# Editing a minibinder against UPF0260 protein CMQ38_10240

The target is the gammaproteobacterial UPF0260 protein CMQ38_10240, or possibly one domain of it.

Target sequence: MANEMNKTEAFWKTTALESMSREQWESLCDGCGKCCLHKLEDEDSGEIAYTRVICRYFEESSCRCQVYSERKKRVPDCVVLRPDNLQSLPWMPETCAYRLLYEGKDLPAWHPLLTGDHQAIHEAGNTVTGKVISEEFVHEDGFEEHVVKWVN

Starting binder: QKKRRLRRVDALNKRFIVIFIDKDGNEYEYEFKAHSAKNAQNFIKWLTKRAERKGDEYVLRINGEVFYFVGYRIFDIDKEEFVEFYRFKR

All structures here are models, and the effects on binding are computed estimates that no experiment has tested.

## Step 1: H35F

Problem: What does H35F, in a binder loop, do to the starting design?

Solution: It is predicted to boost binding and gives the new working design. Histidine lies against target E41 and W91, while phenylalanine keeps only W91. A less polar ring probably suits that tryptophan, even though binder L12 and N39 lose touch with it.

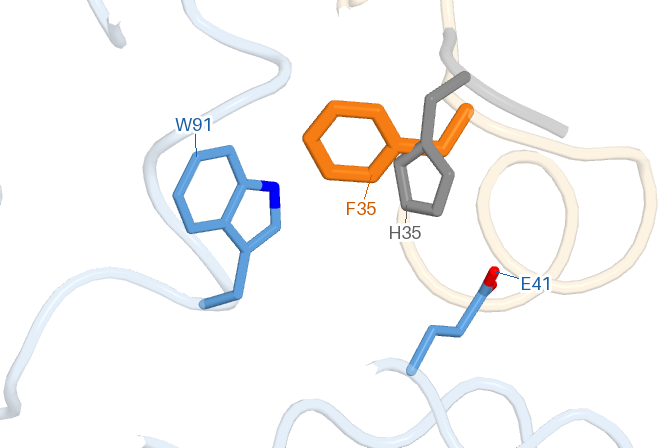
H35F beside target E41 and W91, with the old side chain gray, the new one orange and target residues blue. Dashes in these pictures mark polar contacts in a single prediction; some don't hold up in repeat predictions, and the text doesn't count them.

## Step 2: F32S

Problem: How does F32S, in the binder's third strand, fare?

Solution: Predicted binding is about the same, so the working design stays. Phenylalanine only grazes target Q87, and serine merely brushes D84, N85 and Q87, so little seems at stake.

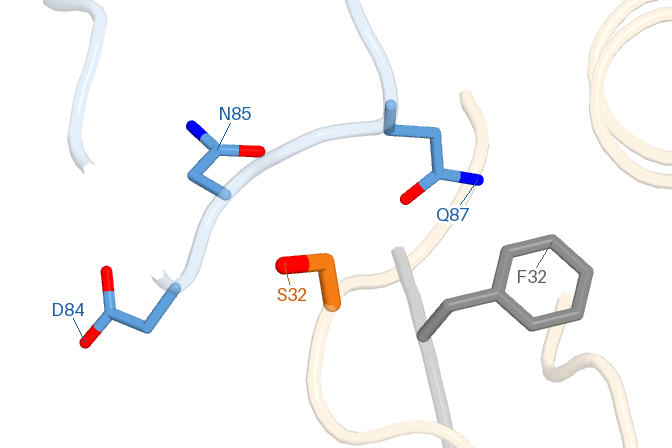
F32S with target D84, N85 and Q87.

## Step 3: R7V

Problem: What follows from R7V in the binder's first strand?

Solution: It underperforms badly in silico and is dropped. Arginine makes a salt bridge and a backbone hydrogen bond with target E41. Valine's backbone pairs with target K39 instead, displacing binder V9, and binder R5 loses its salt bridges to target E43 and D44. The strand appears to slip without its charged anchor.

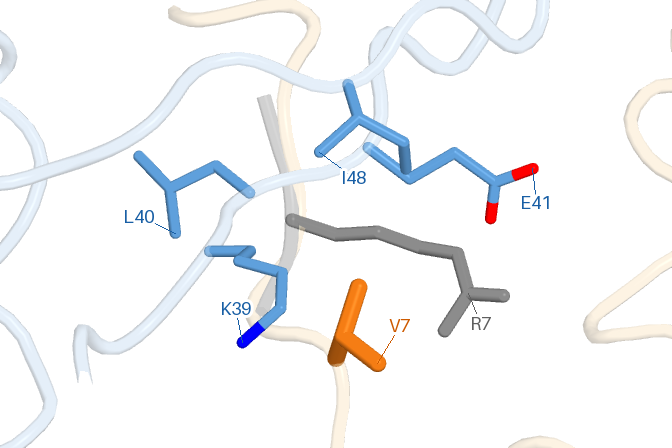
R7V with target K39, L40, E41 and I48, the old binder overlaid on the new pose.

## Step 4: F88L

Problem: Does F88L, in the loop ending the binder, matter?

Solution: The design performs much as before in silico, and the edit is not kept. Neither side chain has a lasting contact with the target.

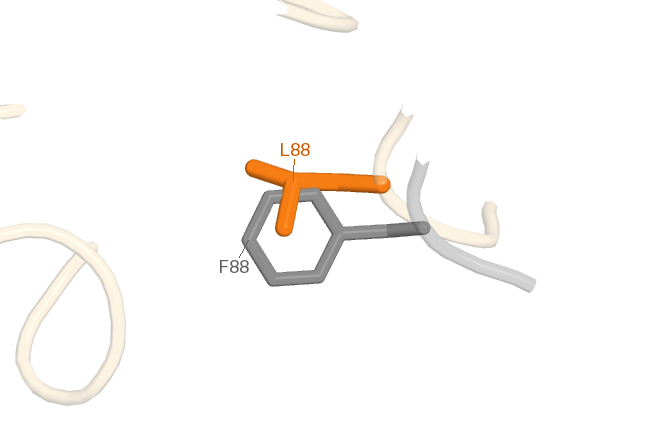
F88L, with no target residue near enough to draw.

## Step 5: L47K

Problem: What happens with L47K in the binder's first helix?

Solution: It is predicted to diminish binding sharply and is discarded. Leucine rests against target Y102, whereas lysine hydrogen-bonds to it. That bond probably cannot repay the cost of losing nonpolar packing and placing a charge there.

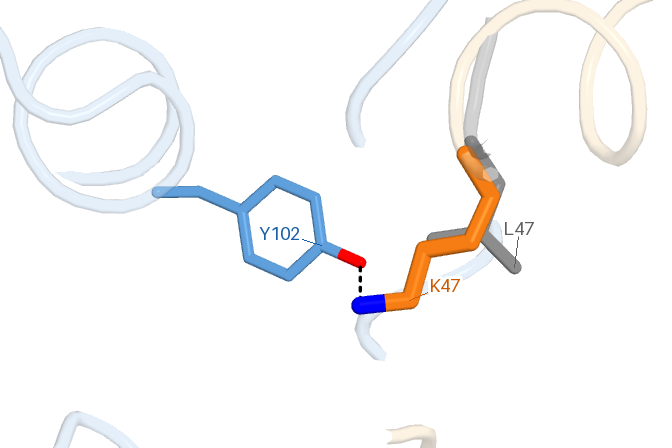
L47K with target Y102.

## Step 6: R7M

Problem: How does R7M, in the first strand, compare with the working design?

Solution: It underperforms by a wide margin in silico, so arginine stays. Methionine gives up target E41, pairs its backbone with K39 and leans on I48 and W91. Binder K3 takes over R5's backbone bond to target E43. Both valine and methionine thus shift the pairing by two residues, suggesting that arginine's charge holds it in register.

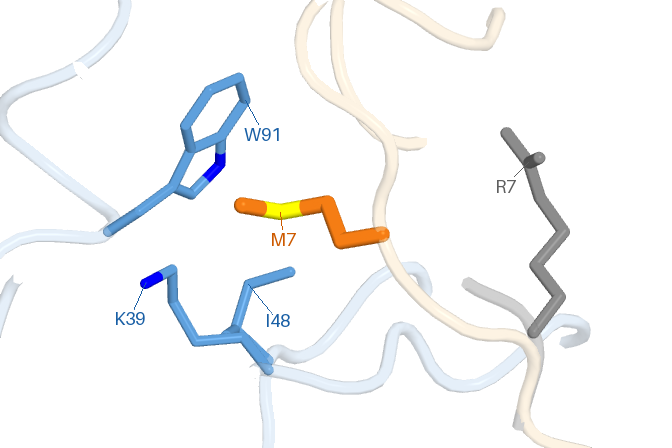
R7M with target K39, I48 and W91, the old binder overlaid on the new pose.

## Step 7: F35M

Problem: What is the effect of the loop edit F35M?

Solution: Predicted binding is diminished, and phenylalanine is retained. Methionine keeps target W91 and adds I48, so lost contacts do not explain the result. A flat, rigid ring may fit the tryptophan better than a flexible chain.

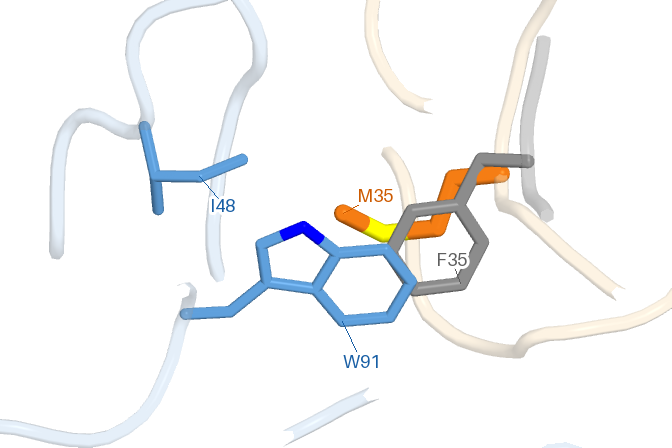
F35M with target I48 and W91.

## Step 8: F43L

Problem: How does the binder respond to F43L in its first helix?

Solution: It underperforms in silico, and the edit is set aside. Phenylalanine spans target L86, Q87 and P90, but leucine reaches only P90. It seems to surrender part of this loop without enough in return, though binder L12 and N39 regain target W91.

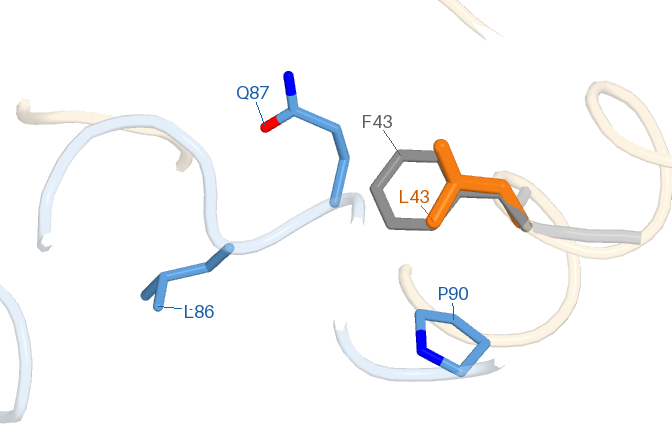
F43L with target L86, Q87 and P90.

## Step 9: V9P

Problem: What comes of V9P, just after the first strand?

Solution: This edit is predicted to diminish binding and is not adopted. Valine touches target K39, L40 and E41 and forms a backbone hydrogen bond with K39. Proline, which has no backbone NH to donate, loses that bond and touches only L40, probably loosening the end of the strand pairing.

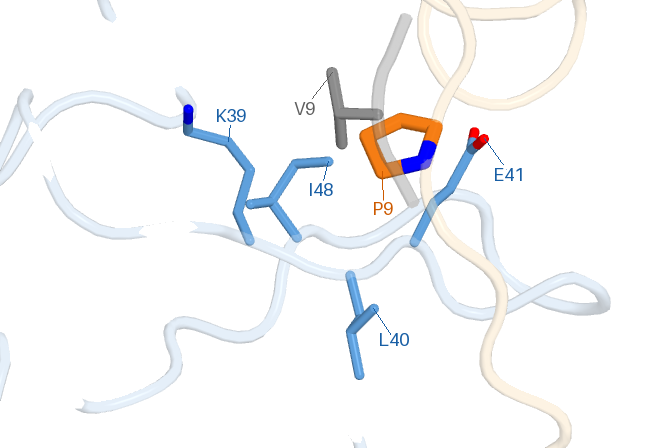
V9P with target K39, L40, E41 and I48.

## Step 10: W46R

Problem: Where does W46R, in the first helix, leave the design?

Solution: It underperforms severely in silico and is rejected. Tryptophan nestles among target L89, P90, Y102 and E103 and hydrogen-bonds to E103. With arginine, the model finds no reliable placement for the binder, suggesting that the broad ring is a central anchor.

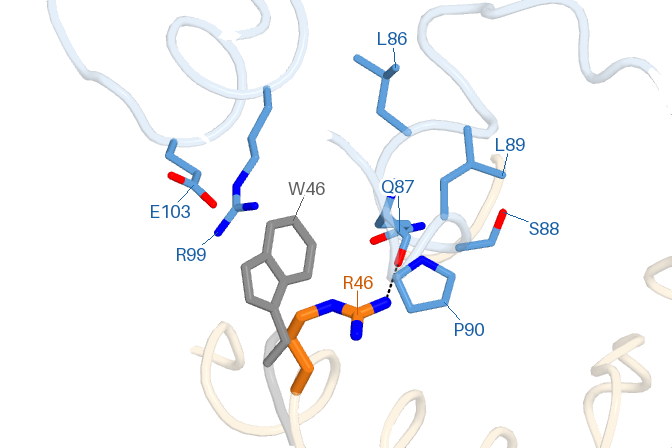
W46R with target L86, Q87, S88, L89, P90, R99 and E103.

## Step 11: K38S

Problem: What does K38S do in the first helix?

Solution: Binding is predicted to diminish, so lysine remains. It lies against target S45, whereas serine only skims E41 and the E43 to G46 loop. Length and positive charge probably both help beside this acidic stretch.

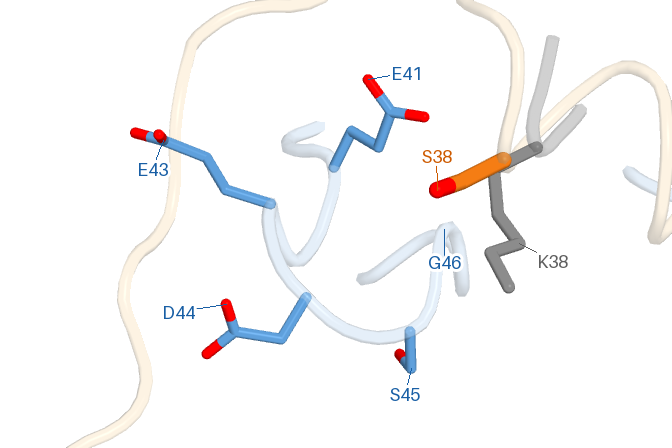
K38S with target E41, E43, D44, S45 and G46.

## Step 12: F35D

Problem: How does the loop edit F35D perform?

Solution: It is predicted to diminish binding greatly and is left out. Phenylalanine's contact with target W91 gives way to a complex too uncertain to interpret. A small anion is probably a poor partner for tryptophan, particularly near target E41.

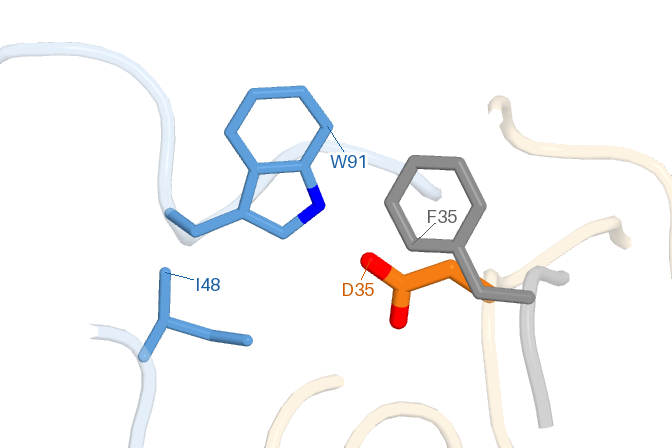
F35D with target I48 and W91.

## Step 13: R50V

Problem: What results from R50V in the first helix?

Solution: It outperforms the working design in silico and replaces it. Valine still touches target Y102 and E103, though arginine's hydrogen bonds to their backbone disappear. Binder R61 now bonds with target Y102 and forms a salt bridge with E18. The smaller side chain may allow this rearrangement.

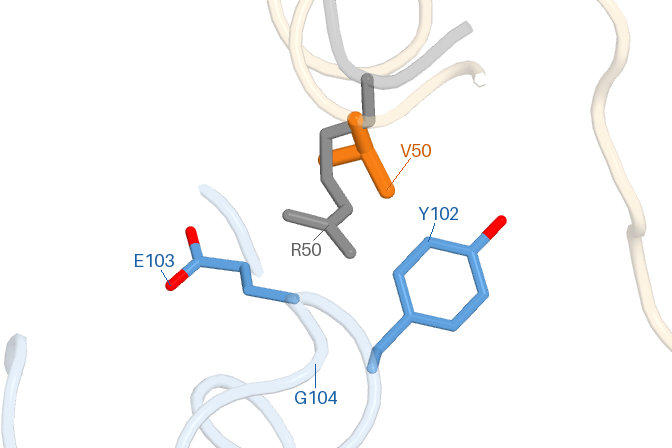
R50V with target Y102, E103 and G104.

## Step 14: F43T

Problem: What does the helix edit F43T bring?

Solution: The edit is predicted to boost binding and joins the working design. Threonine trades target L86 and Q87 for S88 while keeping P90. Binder Y30 gains a hydrogen bond to target Q87, and binder L12 reaches target V79, though some contacts fade, including the bridge to target E18. Since leucine underperforms here, shrinking alone seems insufficient; a small polar residue may suit this loop and leave Q87 accessible.

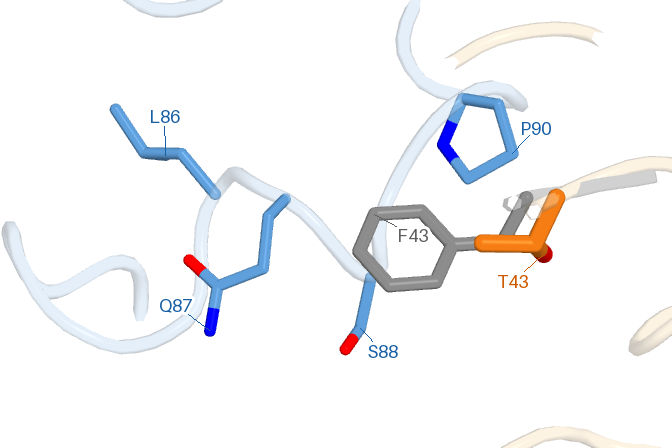
F43T with target L86, Q87, S88 and P90.

## Step 15: L60N

Problem: What does L60N change in the binder's fifth strand?

Solution: It underperforms in silico and is not carried forward. Neither residue steadily touches the target, yet binder Y30 and I62 lose target Q87. The effect is probably indirect, perhaps through disturbed packing within the binder.

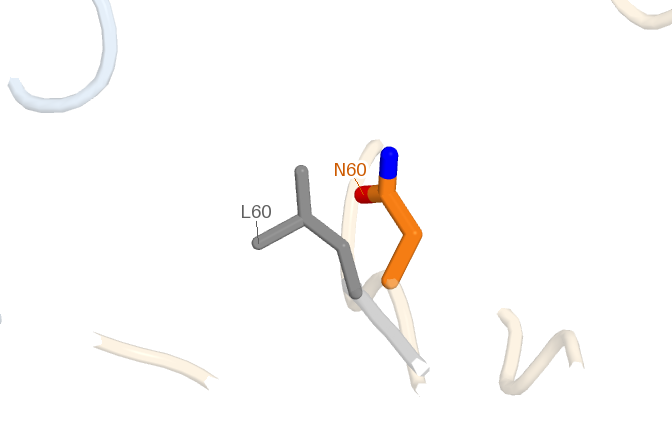
L60N, with no target residue near enough to draw.

## Step 16: K3L

Problem: What about K3L, in the binder's opening loop?

Solution: Predicted binding is essentially unchanged, and the working design stands. Neither lysine nor leucine keeps hold of the target.

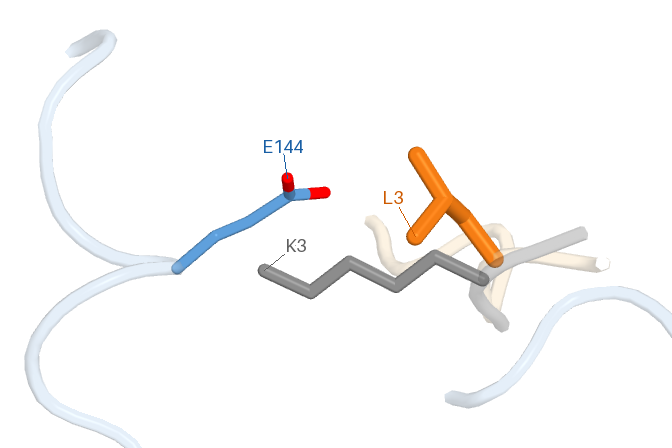
K3L with target E144.

## The design with H35F, F43T and R50V

The best design carries these three edits. It far outperforms the starting binder in silico, and its interface is modeled with confidence.

Final binder: QKKRRLRRVDALNKRFIVIFIDKDGNEYEYEFKAFSAKNAQNTIKWLTKVAERKGDEYVLRINGEVFYFVGYRIFDIDKEEFVEFYRFKR

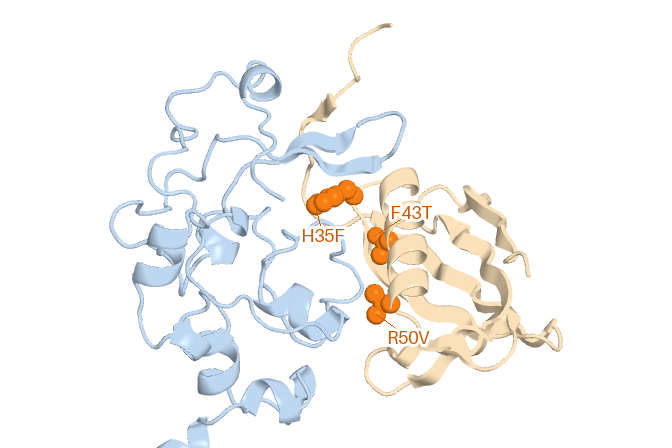
The final complex, with the target pale blue, the binder pale orange and the edited side chains as orange spheres.

## What this target wants

The predictions favor a basic binder segment paired with the target's K39 to E43 stretch. Binder R4, R5 and R7 meet target E41 to D44 and E47, while binder L6 and R8 cover target L40. Nonpolar replacements at position 7 and proline at 9 are best avoided.

Elsewhere on the binder, the models prefer a nonpolar ring at 35 against target I48 and W91, and lysine at 38 beside target S45. Tryptophan at 46 and leucine at 47 cover the target's P90 and Y102 patch. Charged replacements at 35, 46 and 47 carry large predicted penalties.

Around these anchors, threonine is favored at 43 and valine at 50, with binder Y30 and I62 reaching target Q87. Leucine at 60 appears worth keeping despite making no steady target contact, while binder positions 3, 32 and 88 tolerate the edits tried.